# Designing a nanobody against the respiratory-chain NADH dehydrogenase 24 Kd subunit

The target is the respiratory-chain NADH dehydrogenase 24 Kd subunit from Bacillota, or possibly one domain of it.

Target sequence: MDILVCIGSSCHLKGSRLVIQRLDELIKEKGLEQKLTLKGSFCMGQCANDGIAVKCQDQVYNLKPEGVDEFFENTILTKI

Starting nanobody, numbered sequentially along the chain: QVQLQESGGGLVQAGGSLRLSCAVSGISVSRAMMYWYRQAPGKQRELVAIILPRGDPEYADSAKGRFTISRDNTKNTVYLQMDNLKPEDTAVYYCNAFRGYNDYWGQGTQVTVSS

Backbone model:
Amino acid sequence: MDILVCIGSSCHLKGSRLVIQRLDELIKEKGLEQKLTLKGSFCMGQCANDGIAVKCQDQVYNLKPEGVDEFFENTILTKI
Amino acid sequence: QVQLQESGGGLVQAGGSLRLSCAVSGISVSRAMMYWYRQAPGKQRELVAIILPRGDPEYADSAKGRFTISRDNTKNTVYLQMDNLKPEDTAVYYCNAFRGYNDYWGQGTQVTVSS
């Protein structure tokens, strides 16, 4: 299952790489490297939102770095 | 103690090619988020390409189809192959690594594309 995180200059300033790094850590901690693929995406059309855009299974979520653990547990793990 | 050293910049004619290198010491490029940025005179620094530890490369629209980011884990080096260069690609190109919540930058290498 693909998890796409918005990248680009605006998302970089909002902390997209903190979101990516925490997702990567959680995937490794849970042993899910073969089930989950973490990708960057430049243009998701969400640059004006307050959070970092994350797309999974055609659904778009807006996350702050501190919300990644809850998102992983309540959204990502329920889809696999 | 972490160091990033860019090389391979220079003057090239439009339509030409250059390969930039970023030699890294102190961290492993296989475990870092590796970026190429560029900054033209009077403009903000912009992200050109990224390669994640376990992901495929991604590119800005301005680079897509012309630039290729790659890494050689044996040499601990990241590359940016730039093909079909245009005058608007003229900029200082920076290598950037993000690892362990730390941010590391190279000094930059100048790329100049003549028309």
């Amino acid at each position: 299952m693909d998890i796409l995180v918005c990248i680009g200059s605006s998302c970089h300033l909002k902390g997209s790489r903190l979101v990516i790094q925490r997702l990567d850590e959680l995937i490794k901690e849970k042993g899910l490297e073969q089930k989950l693929t973490l990708k960057g995406s430049f243009c998701m059309g969400q640059c004006a939102n307050d959070g970092i855009a994350v797309k999974c299974q055609d659904q778009v979520y807006n996350l702050k770095p501190e919300g990644v653990d809850e998102f992983f547990e309540n959204t990502i793990l329920t889809k696999i | 103690q972490v160091q990033l050293q860019e090389s391979g910049g220079g003057l090239v004619q439009a339509g030409g090619s250059l390969r930039l290198s970023c030699a890294v010491s102190g961290i492993s490029v296989s475990r870092a988020m590796m970026y190429w940025y560029r900054q033209a005179p009077g403009k903000q620094r912009e992200l050109v390409a990224i390669i994640l530890p376990r992901g495929d490369p991604e590119y800005a629209d301005s680079a897509k189809g012309r630039f290729t980011i790659s890494r050689d884990n044996t040499k601990n080096t990241v590359y940016l192959q730039m093909d079909n260069l245009k005058p608007e690609d003229t900029a200082v190109y920076y290598c950037n690594a993000f690892r362990g919540y730390n941010d590391y930058w190279g000094q930059g290498t100048q790329v100049t594309v003549s028309s």

All structures and effects on binding described here are computer predictions, presumably reasonable but not measured.

## Variant 1: A32S

The starting nanobody is the first baseline, the design to beat. Is it true that A32S would impair its predicted recognition of the target?

Result: Not true; predicted recognition stays steady. Binder position 32, in CDR1, makes no lasting contact with the target as either alanine or serine, so the added hydroxyl seems to have nothing to act on. The baseline keeps A32.

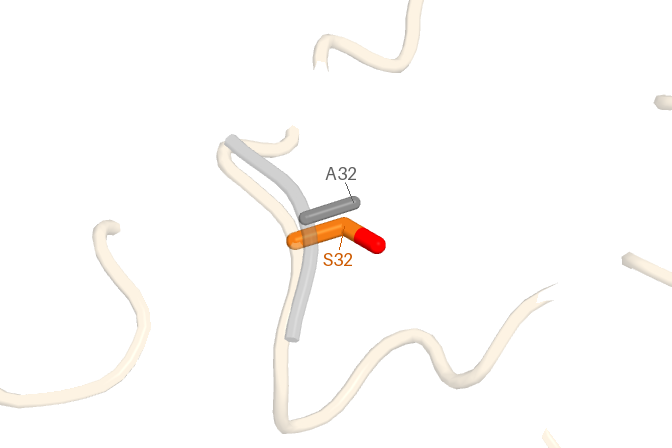
A32S, with the old side chain in gray and the new in orange; target residues, blue in these close-ups, are too distant to appear here. Each close-up shows one of several predicted models, with close polar atoms joined by dashes; some don't hold up in repeat predictions, and the text doesn't count them.

## Variant 2: L52M

What is the net effect on predicted binding when the baseline takes L52M?

Result: Essentially no net effect. In CDR2, the binder's L52 rests against target I20 and K39, and methionine does the same. Both are nonpolar and similar in size, which probably lets either cover the isoleucine and the hydrocarbon stem of the lysine. L52 stays.

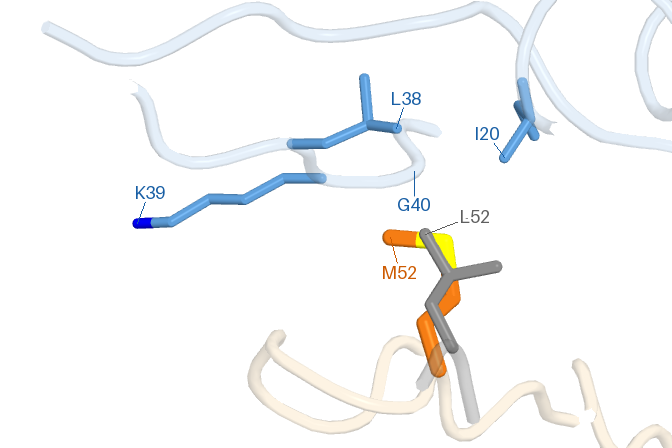
L52M beside target I20, L38, K39 and G40.

## Variant 3: M33Q

Will M33Q let the binder engage the target more strongly?

Result: Yes, it is predicted to bind more strongly. The binder's M33, in CDR1, lies against R17, I20 and Q21 on a target helix. Glutamine gives up the Q21 contact but stays against R17 and I20, and adds a hydrogen bond to the backbone of R17.

Glutamine has about the reach of methionine but ends in a polar amide, so the likely benefit is a new bond with most of the packing preserved. M33Q enters the baseline.

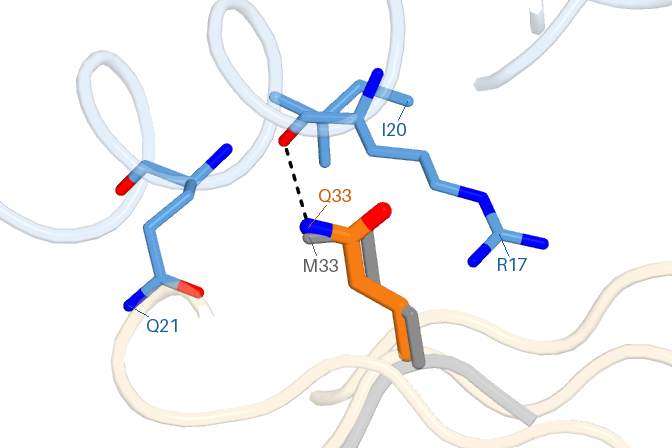
M33Q with target R17, I20 and Q21.

## Variant 4: D56T and Y101G

Do D56T and Y101G together impair predicted binding?

Result: No; it is left intact. In CDR3, the binder's Y101 lies against target L18, Q21 and E25 and hydrogen-bonds to E25. Glycine only grazes target K14, L18 and Q21, but the backbone of neighboring binder G100 gains a hydrogen bond to Q21, which may offset the loss of the ring.

In CDR2, D56 only brushes target K39, and threonine is similarly loose against L38 and K39. Neither substitution is kept.

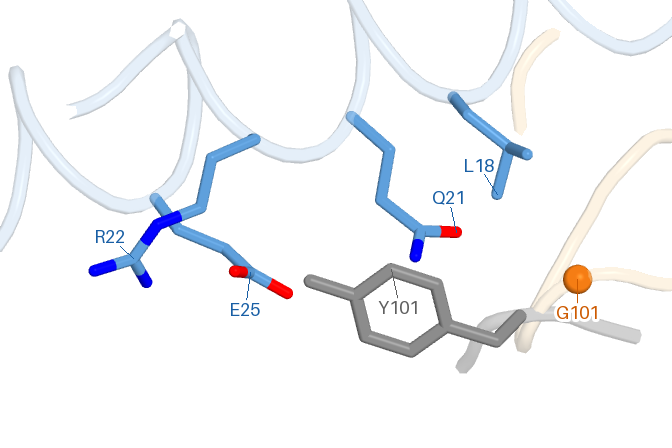
Y101G near target L18, Q21, R22 and E25.

## Variant 5: Y35R and I50W

True or false: Y35R with I50W would impair predicted recognition of the target.

Result: True, and severely. The variant cannot be placed on the target with confidence, so its contacts are unknown. In the baseline, binder Y35 (CDR1) sits against target R17, and binder I50 (CDR2) meets target I7.

Arginine would replace an aromatic partner of R17 with a like charge, while tryptophan may be too bulky for the space beside I7. Either or both could be responsible, and both are dropped.

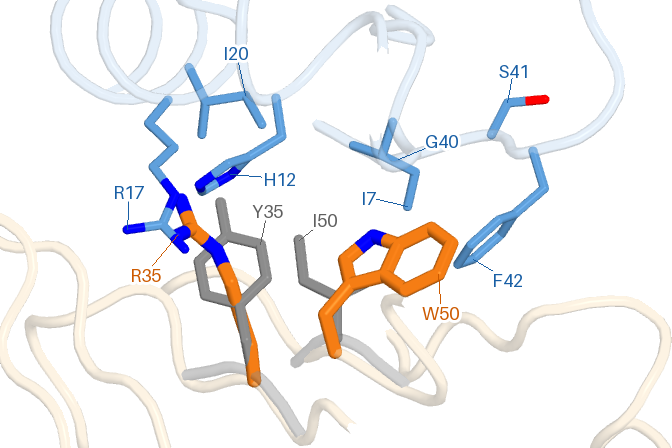
Y35R and I50W laid onto the baseline's pose, near target I7, H12, R17, I20 and F42.

## Variant 6: R54Q, D56T and R99W

What is the net effect on predicted binding of combining R54Q, D56T and R99W?

Result: There is no appreciable gain or loss. The binder's R54, in CDR2, forms a salt bridge with target D24 and touches E33 and K28, the latter a like charge. Glutamine hydrogen-bonds to D24 and still touches K28, so losing an attraction may be balanced by losing a repulsion.

Binder position 56 still just skims target K39. In CDR3, R99 scarcely reaches target Q21, and tryptophan finds no stable partner. Although binder I50 picks up a contact with target F42, the baseline is unchanged.

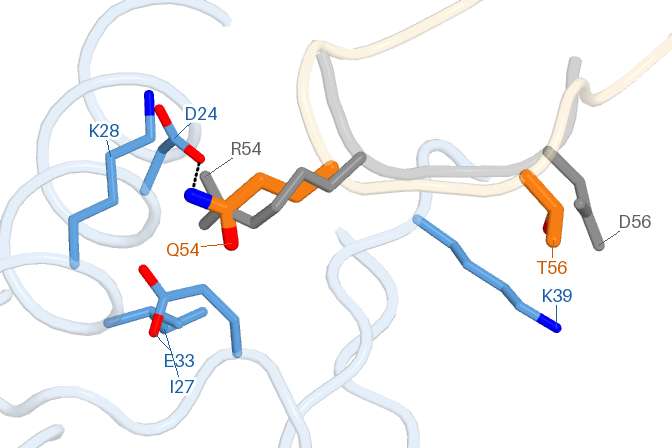
R54Q and D56T with target D24, I27, K28, E33 and K39.

## Variant 7: Y59V and N96R

Will Y59V and N96R give stronger predicted engagement of the target?

Result: No, it is about as strong as before. Binder position 59, in CDR2, only grazes target F42 with either side chain. In CDR3, N96 hydrogen-bonds to target R17, whereas arginine bonds to target H12 and lies against R17 despite their like charges.

The new bond may make up for the old one, and a positive charge near R17 is apparently not always costly. Neither substitution is carried forward.

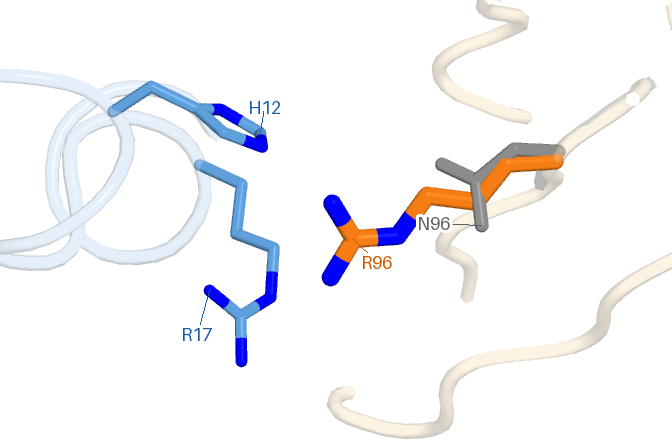
N96R with target H12 and R17.

## Variant 8: F98R and R99Q

Does the pair F98R and R99Q impair predicted binding?

Result: Yes, it is greatly impaired, and no reliable pose emerges. The binder's F98, in CDR3, spreads its ring across target R17, L18 and Q21, while R99 has only a glancing contact with Q21.

F98R is the likelier cause, since it trades a broad nonpolar surface for a charge beside R17 and L18, but the two substitutions are not separated here. Both are discarded.

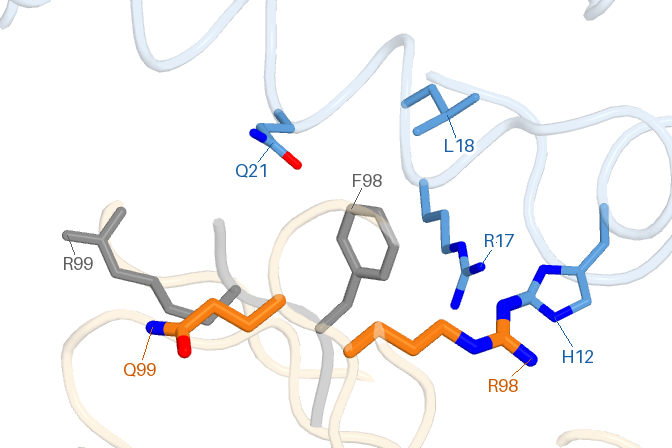
F98R and R99Q with target H12, R17, L18 and Q21.

## Variant 9: G55T, F98R and G100A

G55T, F98R and G100A would together impair predicted recognition of the target. True?

Result: True, by a wide margin, and again the binding pose is uncertain. In the baseline, binder G55 (CDR2) and G100 (CDR3) lightly touch target L38 and Q21, respectively. Replacing glycines can restrict the shapes a loop adopts, so these changes may contribute.

Still, F98R is shared with variant 8, which strengthens the suspicion that the ring against target R17 and L18 matters. The baseline stands.

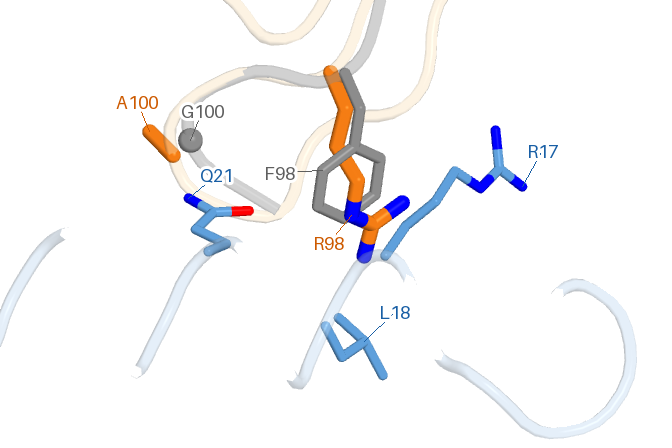
F98R and G100A near target R17, L18 and Q21.

## Variant 10: P53V and D56T

How does predicted binding change overall when the baseline takes P53V and D56T?

Result: It shows a net gain. In CDR2, the binder's P53 has no lasting target contact, while valine just reaches target D24. Position 56 loses its faint contact with target K39.

Other contacts shift too. Binder Y37 and the backbone of L47, both in the framework, now meet target S9, the latter through a hydrogen bond. Binder E58 leaves target F42, and binder Y101 leaves target Q21. The like charge near target K28 is now binder R31 instead of R54.

The substituted residues' own contacts do not explain the gain, though removing proline may let the loop settle differently. Both substitutions join the baseline.

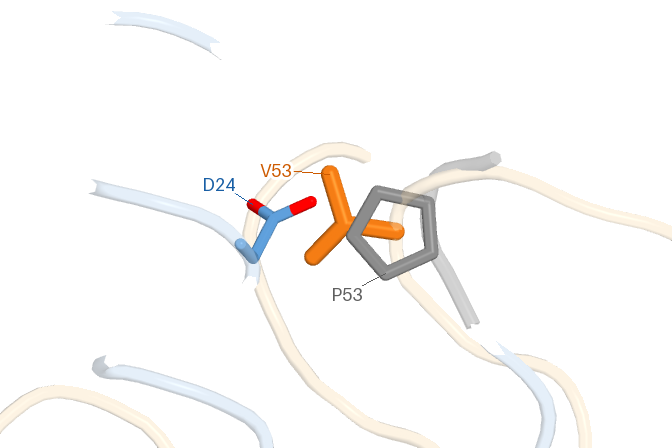
P53V beside target D24.

## Variant 11: R31I, R54Q and P57T

Will R31I, R54Q and P57T let the binder hold the target more strongly?

Result: Yes, a stronger hold is predicted. In CDR1, R31I removes a positive charge near target K28, and the isoleucine makes no stable contact. In CDR2, R54Q gives up a salt bridge and a backbone hydrogen bond with target D24, and bonds instead to the backbone of target L36 and L38. Binder position 57 stays clear of the target either way.

Binder T56 now hydrogen-bonds to the L38 backbone too and rests on target K39, and binder E58 returns to target F42. The contacts with target S9 disappear, as does one between binder L47 and target I7.

Neutral polar side chains plausibly suit the exposed backbone of this target strand. However, R54Q was also part of variant 6, which brought no gain, and no single substitution can take the credit. All three enter the baseline.

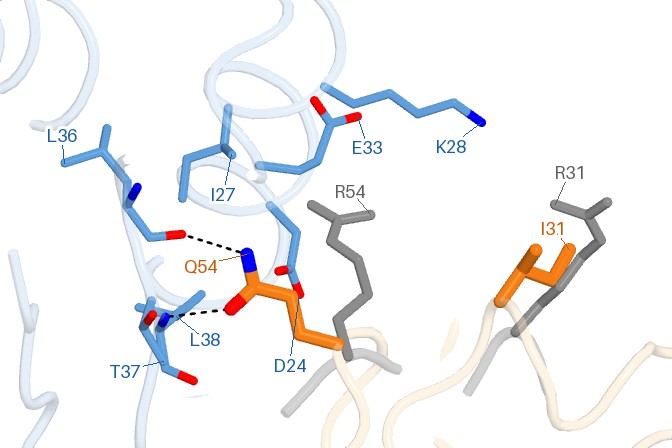
R54Q and R31I with target D24, K28, L36 and L38.

## Variant 12: G100R and Y101G

Do G100R and Y101G impair the modelled binding?

Result: No; it is preserved. Binder position 100 hydrogen-bonds to target Q21 through its backbone, which arginine can do as well as glycine. Y101G removes the ring's contact with target L18 but adds a backbone bond to Q21.

As in variant 4, this end of CDR3 seems able to trade side-chain contact for backbone bonding. Neither substitution is adopted.

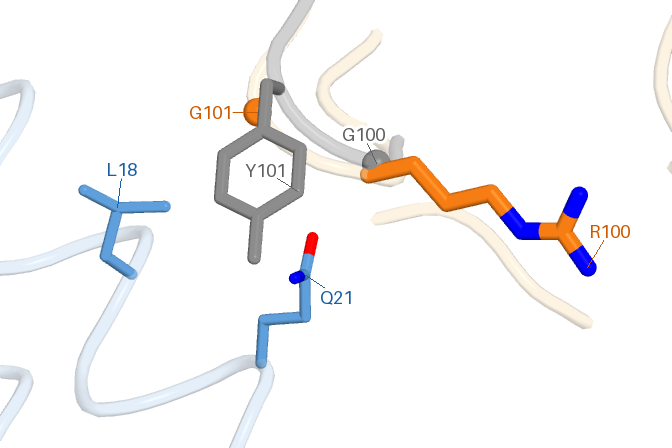
Y101G and G100R with target L18 and Q21.

## Variant 13: T56I and Y101D

Is it true that T56I with Y101D would impair predicted recognition?

Result: True; it is heavily impaired. Isoleucine at binder position 56 touches target T37 and K39 but lacks the hydroxyl with which threonine can bond to the L38 backbone. Binder Q54 also loses its bond to target L36, and binder E58 loses contact with target F42.

Aspartate at binder position 101 exchanges contact with target L18 for a salt bridge with target K14. Since variants with glycine there hold up, the missing ring alone is an unlikely explanation. Disrupted bonding along the strand is plausible, though the new charge may also hurt. Both substitutions are rejected.

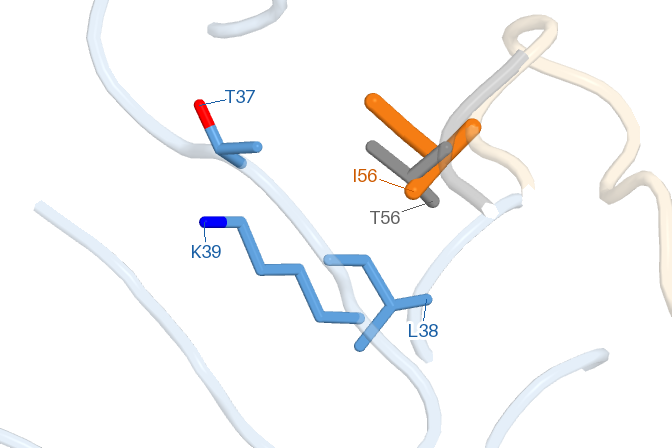
T56I with target T37, L38 and K39.

## Variant 14: L52G

What is the net effect of L52G on predicted binding?

Result: A large net loss. Glycine loses the contacts that binder L52 makes with target I20 and K39, and binder Y37 loses a hydrogen bond to target R17.

Methionine is tolerated here in variant 2, so the position appears to need nonpolar bulk between the target's helix and strand. Glycine probably leaves a gap and may also loosen CDR2. L52 stays.

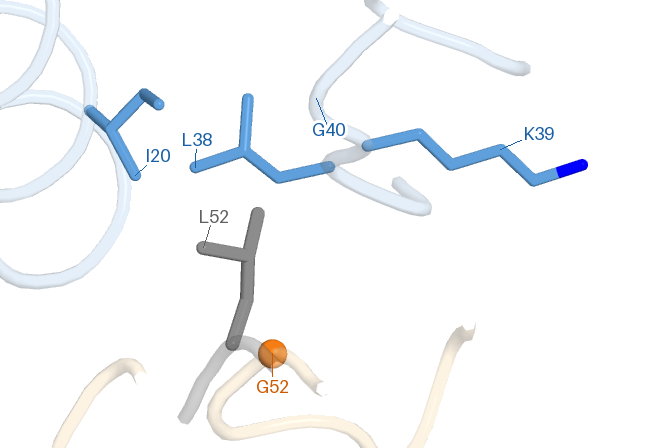
L52G beside target I20, L38, K39 and G40.

## Variant 15: S28L and G100R

Will S28L and G100R strengthen predicted engagement of the target?

Result: No, it remains about the same. Binder position 28, in CDR1, is out of steady contact as serine or leucine, and R100 keeps the backbone bond to target Q21.

Binder Y37 gains a contact with target L13 and the binder's Y101 backbone bonds to Q21, while binder I50 loses contact with target F42. These shifts may roughly cancel, and the baseline is retained.

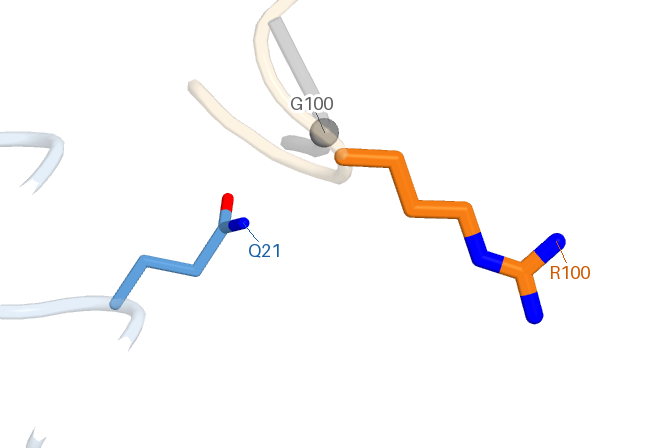
G100R next to target Q21.

## Variant 16: A32S and G100R

Does combining A32S with G100R impair predicted binding?

Result: No; it is left much as it was. Binder S32 again finds no target partner. R100 only brushes target Q21, without the backbone bond that G100 makes, suggesting that this bond is not essential. Neither substitution is kept.

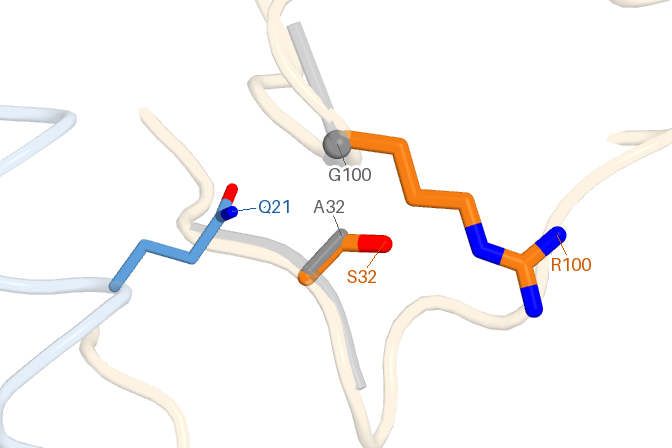
G100R and A32S, with target Q21.

## What this target wants from a binder

The best design is variant 11, which carries R31I, M33Q, P53V, R54Q, D56T and P57T. It is predicted to bind far better than the starting nanobody, with a confidently modelled interface.

Final sequence: QVQLQESGGGLVQAGGSLRLSCAVSGISVSIAQMYWYRQAPGKQRELVAIILVQGTTEYADSAKGRFTISRDNTKNTVYLQMDNLKPEDTAVYYCNAFRGYNDYWGQGTQVTVSS

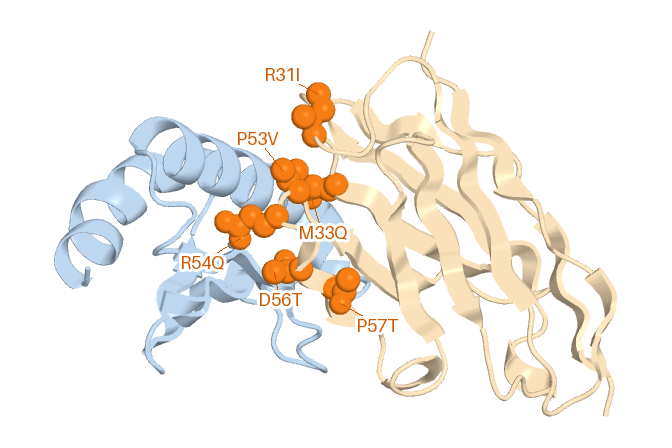
The final complex, with the target in pale blue, the binder in pale orange and side chains that differ from the start as orange spheres.

On the target's helix, the predictions favor surrounding R17 with polar and aromatic partners. Binder Q33 bonds to its backbone, Y37 and N96 hydrogen-bond to it, D103 supplies a salt bridge, and Y35 and F98 lie against it. Of these, only glutamine at 33 is tested on its own, and it is preferred over methionine.

Nearby, the predictions favor a sizeable nonpolar residue, leucine or methionine, at binder position 52 against target I20 and K39. Along the target's strand, they favor neutral hydrogen-bonding side chains, with binder Q54 and T56 meeting the backbone at L36 and L38. Binder L47, I50, E58 and A60 cover target F42, with I50 also reaching I7.

Binder positions 28, 32 and 100 appear tolerant, and glycine is accepted at 101, but the changes tried there bring no predicted gain. The clearest thing to avoid is removing the side chain at 52. The predictions also disfavor the combinations containing F98R, Y35R with I50W, and T56I with Y101D, although the share of each individual substitution remains uncertain.